The target is a bacterial UPF0033 domain-containing protein.

Target sequence: MNGIKPDKVQESVGQACPMPIVHMAKNMRTMSAGQVLEIKADDEGAHADIRSWCEQTGNEFLGEEDAGEYFRYFVRRKA

Starting antibody Fv, numbered sequentially along each chain: VH: QVQLQQSGADLVRPGASVKLSCTASGFTMSRSHIHWVKQRPEQGLEWIGRIRPRTGTAKYAPKFQDKATLTADTSSNTAYLQLSSLTSEDTAVYYCGRYHPADSWGQGTTLTVSS VL: DIVMTQSQKLMSTSVGDRVSITCKASQILEEVTAWYQQKPGQSPKPLIYLWDYQYTGVPDRFTGSGSGTDFTLTINNVQSDDLADYFCLQLSISHYTFGAGTKLELK

The two are predicted to dock like this:
């Protein structure tokens, strides 16, 4: 994700679903509107769960990046 | 369609070992974690453990540390639960699951341990 | 180890009632609770995750609440289709723990 600077990075590689989503929800509670969270996770379930969570909560899914052994997910805290 | 298909019902003798299988379709198991759960009548659900198929690394609930062994074969997209030194307390339905997304639980395997 | 205690093993109710099923953790958690429903002859199905968030397709009458060590599943306007066992679940990085379950029956 060129040009995106996360305000916070969540380290979730090695965590089984739903733990990456649990931690994402916790982090988003502490973040201000417009801030960006980067989530690093390798459980394939996170791919669908993060999108679904964003759709249901109104937070913005900015994209994902394949880093080989894990994915980087970028989510913006809603206004 | 995402599906976890479990092996059929099994009847075994006390003291034996058994290996239950769980085959995934519609997703690649190596990028997930597979959980196993035991259910006895009137005793609810007990989490046995989970395996990360890509690395073969497993975590177990303390009660099952010396009872269960979790393995996976990524080439066949199949996870296994091996139970050793079987007793009547091992008679149960065993479920495998991918905790998320919803509906990623197998149909269950009934294991009966009887002399 | 974390123990999840559902002190109510059996609850009897009537259609239209409000029912609260409780679950107590043995220690304060950073982790999250979830709730599962199991109808007779079926695999368990999720209802609530992330403390109070409903899974897709779950009726609005199912709500989760609680904090610290005390967690509650509330069923408003109970329907006959709600006959089931209900399990709380604690989720952590190291392992998962179910409560023993609460059976809901109609009077």
């Amino acid at each position: 994700m060129n040009g995106i600077k996360p305000d916070k990075v969540q380290e979730s590689v090695g965590q089984a679903c739903p733990m990456p989503i649990v931690h994402m929800a916790k982090n988003m509670r502490t973040m201000s509107a417009g801030q960006v969270l980067e989530i690093k996770a390798d459980d394939e379930g996170a791919h669908a769960d993060i999108r679904s969570w964003c759709e249901q909560t109104g937070n913005e899914f900015l994209g994902e990046e394949d880093a080989g052994e894990y994915f980087r997910y970028f989510v913006r805290r809603k206004a | 369609q995402v599906q976890l298909q479990q092996s059929g019902a099994d009847l075994v003798r006390p003291g034996a070992s058994v290996k239950l299988s769980c085959t995934a379709s519609g997703f690649t198991m190596s990028r997930s974690h597979i959980h196993w759960v035991k259910q006895r009548p009137e005793q609810g659900l007990e989490w046995i453990g989970r395996i990360r198929p890509r690395t073969g690394t497993a975590k177990y609930a303390p009660k099952f540390q010396d009872k269960a062994t979790l393995t996976a074969d990524t080439s066949s997209n199949t996870a296994y639960l091996q139970l050793s030194s079987l007793t009547s307390e091992d008679t149960a339905v065993y479920y495998c699951g991918r905790y998320h997304p919803a509906d990623s639980w197998g149909q269950g395997t009934t294991l009966t341990v009887s002399s | 180890d974390i123990v999840m205690t559902q002190s109510q093993k059996l609850m009897s109710t009537s259609v239209g009632d409000r029912v609260s099923i409780t679950c107590k953790a043995s220690q304060i958690l950073e982790e999250v609770t979830a709730w599962y429903q199991q109808k007779p002859g079926q695999s368990p199905k999720p209802l609530i995750y992330l403390w109070d968030y409903q899974y897709t397709g779950v009726p609005d009458r199912f709500t989760g609440s609680g904090s610290g060590t005390d967690f509650t599943l509330t069923i408003n306007n109970v329907q006959s289709d709600d006959l089931a066992d209900y399990f709380c679940l604690q989720l952590s990085i190291s392992h998962y723990t179910f409560g023993a379950g609460t059976k809901l029956e109609l009077k």

All structures and binding effects described here are computed, not measured.

What happens with Y to S at position 99 in VH, plus Y to K at position 53 and S to F at position 92 in VL? VH Y99 (CDR-H3) rests on target C17 and P18, VL Y53 (CDR-L2) meets target Q56 and T57, and VL S92 (CDR-L3) grazes target M19.

Prediction: A large loss against the starting design, which remains the incumbent. No reliable pose emerges, so contacts cannot show which mutation is responsible.

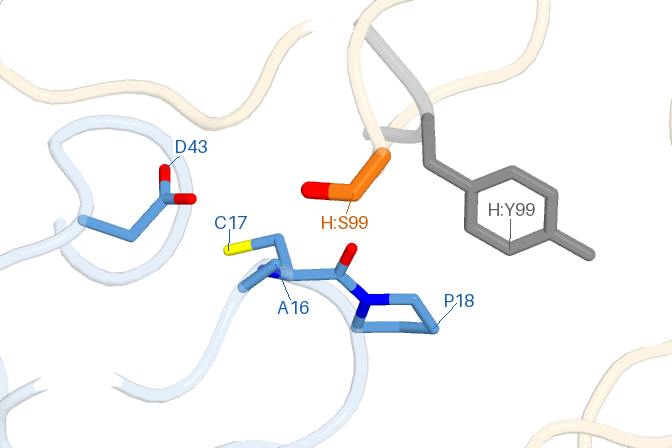
Y to S at VH position 99, overlaid on the earlier pose near target A16, C17, P18 and D43, with the old side chain gray, the new orange and target residues blue. Here and below, any dashes link polar atoms that lie close in one sampled model; the discussion ignores those that don't recur across predictions.

What about T to N at position 56 in VL? This CDR-L2 threonine has no lasting contact with the target.

Prediction: Essentially no change, and the incumbent stays. The asparagine hydrogen-bonds to target S52, perhaps only replacing bonds that both would otherwise make with water.

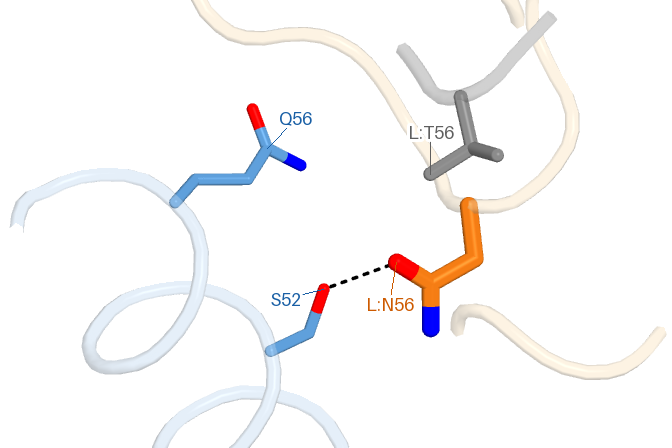
T to N at VL position 56, with target S52 and Q56.

How does a design fare with R to F at position 52 in VH and Y to F at position 53 in VL? VH R52 (CDR-H2) forms a salt bridge with target D42, while VL Y53 lies against target Q56 and T57.

Prediction: It scores far above the incumbent and replaces it. VH F52 rests on target D42 and D43, and VL F53 on target W53 and Q56, although VL W51 leaves target R29. Nonpolar ring packing may outweigh an exposed salt bridge, but neither mutation can be credited alone.

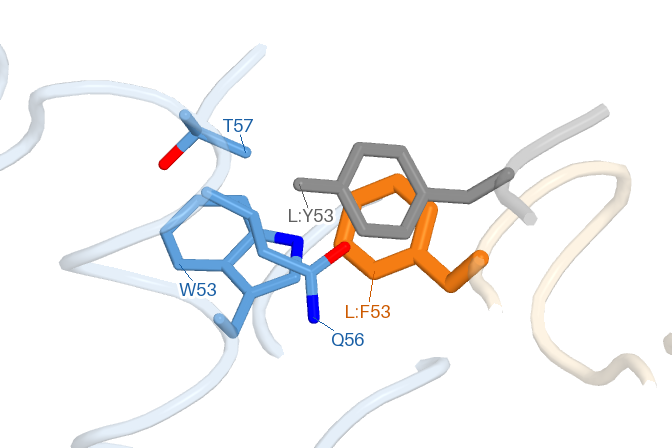
Y to F at VL position 53, with target W53, Q56 and T57.

What does Y to F at position 49 in VL do? This framework tyrosine just brushes target D49 and S52.

Prediction: The design is about level with the incumbent, so tyrosine stays. Without its hydroxyl, the ring meets target P18 and I21, apparently an even trade of polar neighbors for nonpolar ones.

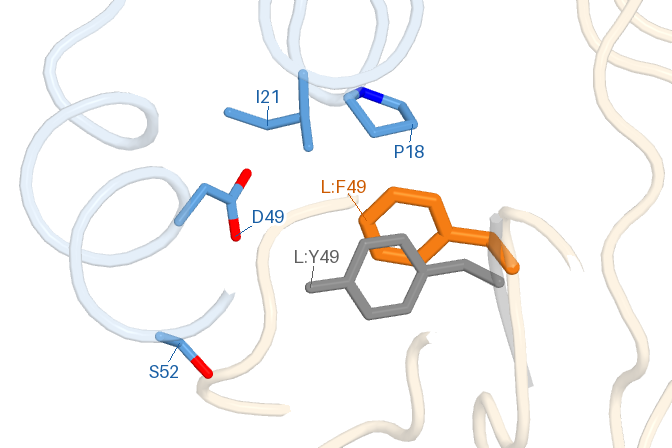
Y to F at VL position 49, with target P18, I21, D49 and S52.

What if VL takes L to V at position 29, L to Q at position 91 and I to L at position 93? VL L29 (CDR-L1) has no stable target partner. In CDR-L3, L91 touches target P18 and I93 touches target H23.

Prediction: A gain, making this the incumbent. VL V29 still lacks a partner, VL Q91 retains target P18, and VL L93 spans target Q15, M19 and H23. VL W51 also picks up target V22. Leucine's different branching may fit this patch better, though its effect is not isolated.

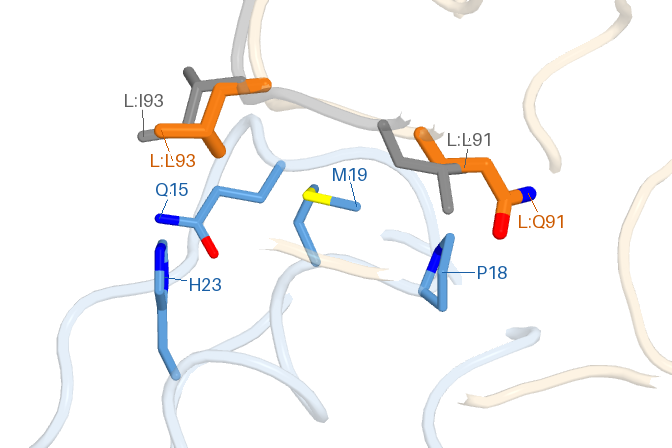
I to L at position 93 and L to Q at position 91 in VL, with target Q15, P18, M19 and H23.

What follows from H to G at position 100 in VH? This CDR-H3 histidine leans on target D49, a helix residue, and hydrogen-bonds to it.

Prediction: The design scores below the incumbent and is dropped. Glycine hardly reaches target D49. VH P101 takes up that contact and VL E30 pairs with target K26, but VH S32 loses target E44 and VH F52 loses target D43. The histidine probably both satisfies the acid and steadies neighboring loops.

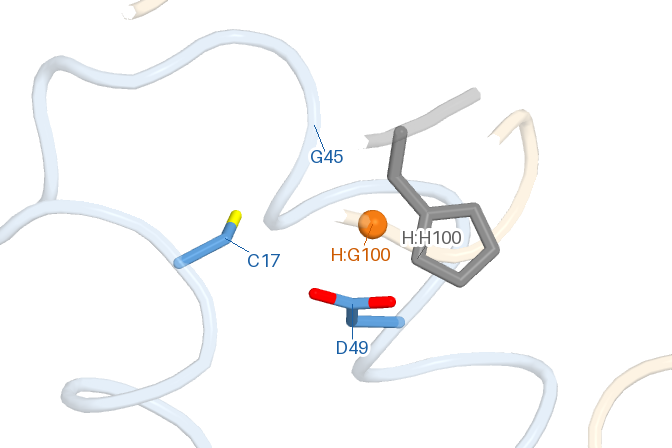
H to G at VH position 100, with target C17, G45 and D49.

How about P to F at position 101 in VH? This CDR-H3 proline sits against target A48.

Prediction: No appreciable difference, so proline remains. Phenylalanine meets the same alanine, suggesting that extra bulk adds little here.

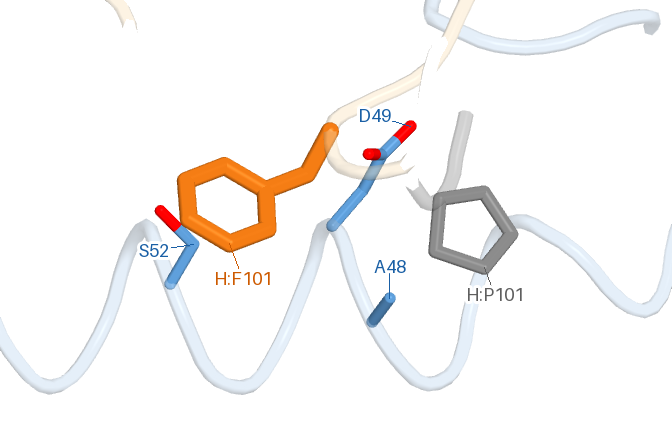
P to F at VH position 101, with the old binder overlaid on the new pose near target A48, D49 and S52.

What comes of H to V at position 100 in VH? The histidine's packing and hydrogen-bond partner is target D49.

Prediction: A large loss, and the incumbent stands. The complex cannot be modelled reliably. Valine, like glycine, offers no side-chain hydrogen bond, and its branched, nonpolar shape may be a poor neighbor for an aspartate.

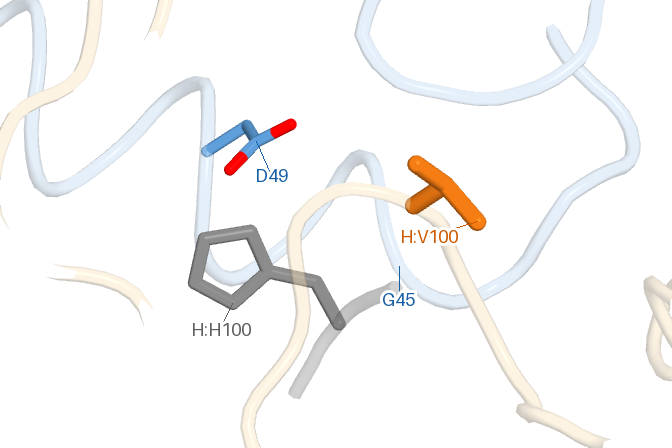
H to V at VH position 100, overlaid on the earlier pose near target G45 and D49.

What if P to F at position 101 in VH comes with D to S at position 52 in VL? The proline touches target A48, while the CDR-L2 aspartate has no regular target contact.

Prediction: The design roughly ties the incumbent and is not adopted. VH F101 meets target A48 and S52 and makes a backbone hydrogen bond with target D49, while VL S52 stays unengaged. Added contacts need not improve predicted binding.

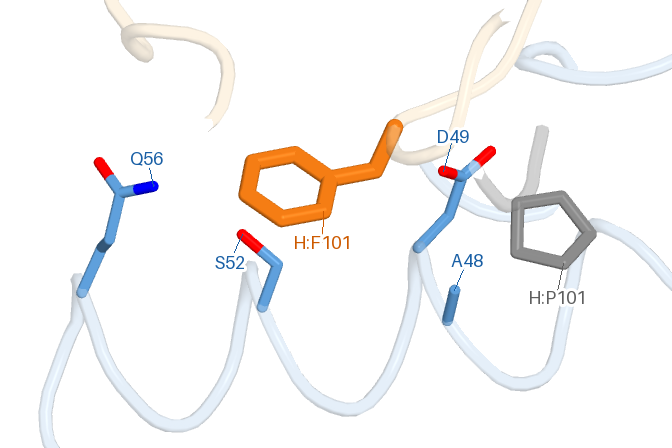
P to F at VH position 101, with the old binder overlaid on the new pose near target A48, D49, S52 and Q56.

What results from R to Y at position 54 and A to E at position 102 in VH, with H to P at position 95 in VL? VH R54 (CDR-H2) forms a salt bridge with target E69. Neither VH A102 (CDR-H3) nor VL H95 (CDR-L3) consistently touches the target.

Prediction: A loss, so none is kept. VH Y54 lies against target E69 and hydrogen-bonds to it, while the other two remain unengaged. VL E30 and E31 gain salt bridges to target K26 and R29, but VH R31 loses target D66, VH S32 loses target E44 and VL W51 loses target V22. The loops may have shifted, with no single mutation clearly responsible.

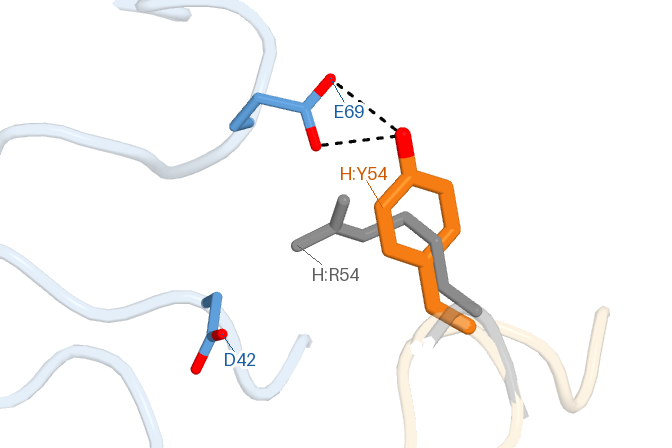
R to Y at VH position 54, with target D42 and E69.

How does Y to F at position 99 in VH fare alongside Q to R at position 54 and S to L at position 92 in VL? VH Y99 covers target C17 and P18, VL Q54 (CDR-L2) has no settled partner, and VL S92 skims target M19.

Prediction: This design falls below the incumbent and is set aside. VH F99 only grazes target C17, VL R54 makes a backbone hydrogen bond with target Q56, and VL L92 finds no lasting contact. VL gains contacts elsewhere, but VH S32 and R98 release target E44, and VH F52 releases target D43. Loosening around these acids may explain the predicted loss.

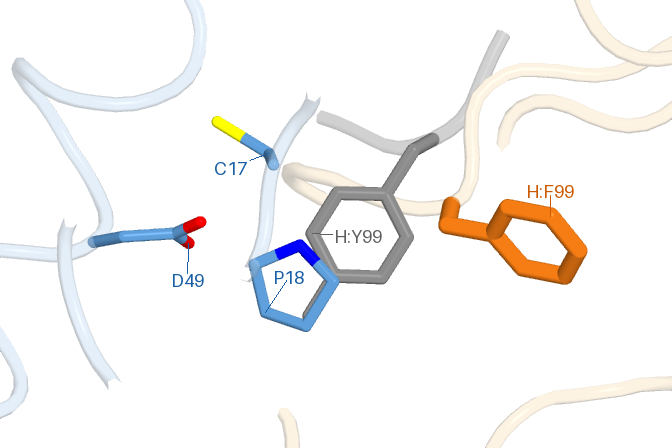
Y to F at VH position 99, with target C17, P18 and D49.

What about pairing R to Y at position 54 in VH with S to L at position 92 in VL? The arginine bridges to target E69, and the serine lightly touches target M19.

Prediction: The pair scores far below the incumbent and is discarded. There is no dependable pose to interpret. Every design so far that enlarges VL S92 loses, hinting at limited room, though other mutations always accompany it.

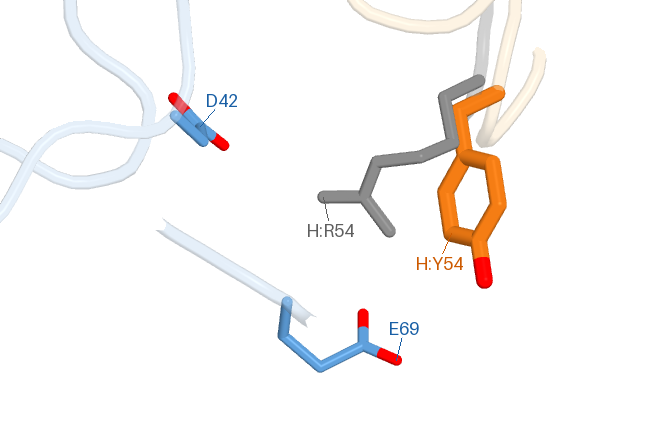
R to Y at VH position 54, overlaid on the earlier pose near target D42 and E69.

What does Y to D at position 96 in VL bring? This CDR-L3 tyrosine hydrogen-bonds to the backbone of target C17.

Prediction: A gain, and the design becomes the incumbent. The aspartate makes no persistent target contact, so the contacts do not explain the improvement.

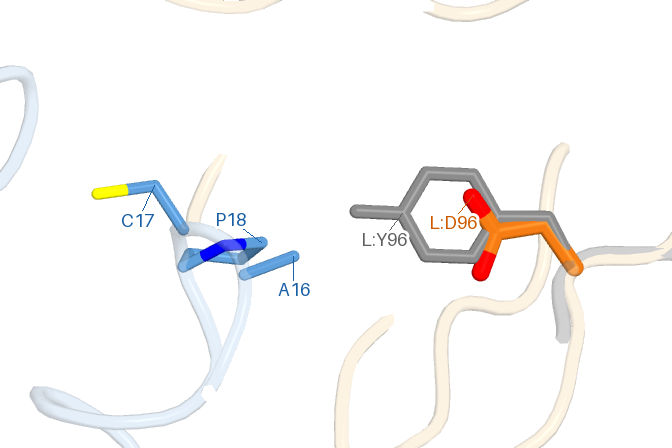
Y to D at VL position 96, with target A16, C17 and P18.

What if R to Y at position 54 in VH joins Q to R at position 54 in VL? The VH arginine pairs with target E69, while the VL glutamine has no stable target contact.

Prediction: About even, leaving the incumbent in place. VH Y54 rests on and hydrogen-bonds to target E69, and VL R54 is unengaged. VH R31 loses packing with target E44 and F71, as does VL V32 with target P18. Tyrosine seems a tolerable partner for the glutamate, so its earlier losses may reflect companion mutations or the different incumbent.

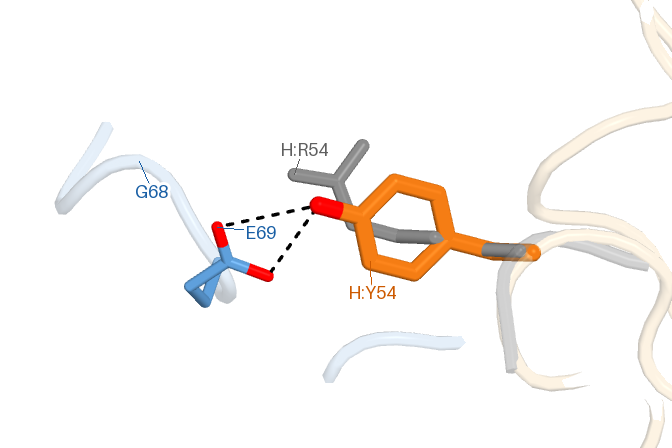
R to Y at VH position 54, with target G68 and E69.

What happens with R to Y at position 31 in VH and V to Y at position 32 in VL? VH R31 (CDR-H1) lies along target E44 and F71, hydrogen-bonding to the backbones of target E44 and G68. VL V32 (CDR-L1) touches target P18 and V22.

Prediction: The loss is large, and neither is kept. VH Y31 retains target E44 but gives up F71 and G68. VL Y32 holds only target V22, and VL Q91 also loses target P18. The rings may be unable to copy arginine's flexible reach or valine's compact fit, though their effects cannot be separated.

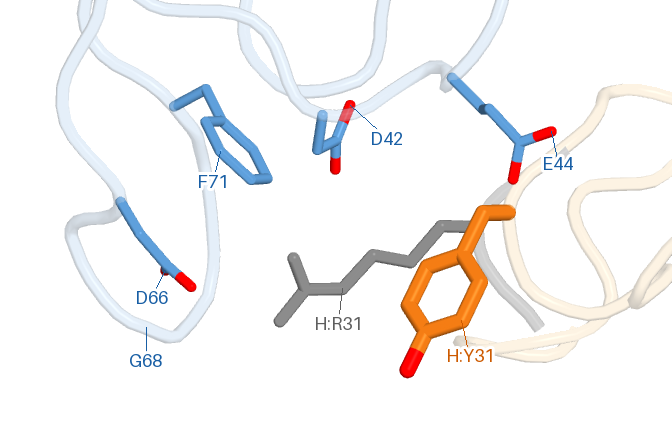
R to Y at VH position 31, with target D42, E44, D66, G68 and F71.

How about S to G at position 32 in VH with L to I at position 50 in VL? The CDR-H1 serine hydrogen-bonds to target E44, and the CDR-L2 leucine nestles against target P18, I21 and D49.

Prediction: The design scores below the incumbent, which stays. VH G32 merely brushes target D43, and VL I50 keeps target P18 and I21 but not D49. VH R31 and F52 lose target F71 and D43, respectively. The missing hydroxyl, the altered branching or both could be responsible.

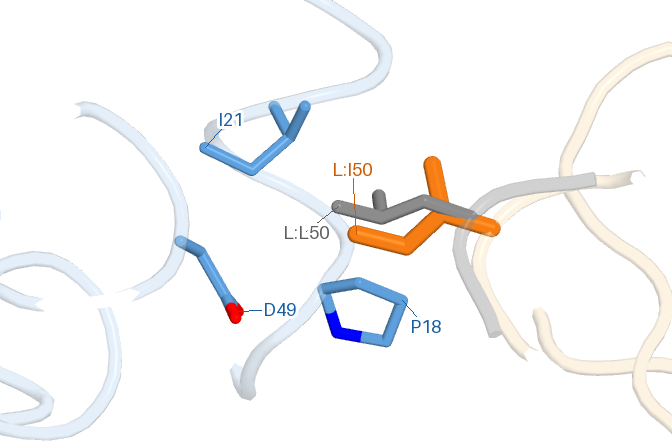
L to I at VL position 50, with target P18, I21 and D49.

Which design is best overall?

Prediction: The last incumbent, which scores far above the start and has a confidently modelled interface. In VH it carries R to F at position 52. In VL it carries L to V at position 29, Y to F at position 53, L to Q at position 91, I to L at position 93 and Y to D at position 96.

Final sequence: VH: QVQLQQSGADLVRPGASVKLSCTASGFTMSRSHIHWVKQRPEQGLEWIGRIFPRTGTAKYAPKFQDKATLTADTSSNTAYLQLSSLTSEDTAVYYCGRYHPADSWGQGTTLTVSS VL: DIVMTQSQKLMSTSVGDRVSITCKASQIVEEVTAWYQQKPGQSPKPLIYLWDFQYTGVPDRFTGSGSGTDFTLTINNVQSDDLADYFCLQQSLSHDTFGAGTKLELK

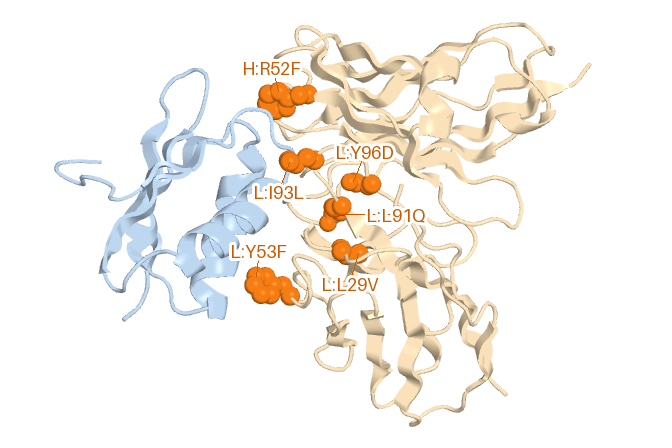
The whole final complex, with the target pale blue, the binder pale orange and side chains that differ from the start as orange spheres.

What does this target want from a binder?

The predictions favor hydrogen-bond donors and positive charges facing its acids: VH H33 at target D43, VH S32 and R98 at target E44, VH R54 at target E69, and VH H100 at target D49. The histidine at VH position 100 has the most direct support. VH R31 adds a long reach to target G68 and F71.

They also favor aliphatic packing by VL V32, L50 and L93 across the target surface from P18 to H23. Phenylalanines at VH position 52 and VL position 53, tested together, suit the patches around target D42 and W53. Aspartate is preferred to tyrosine at VL position 96, for unclear reasons.

The predictions argue against glycine or valine at VH position 100. Less certainly, since these mutations come in combinations, they disfavor enlarging VL S92 or V32 and replacing VH R31, S32 or Y99, or VL L50.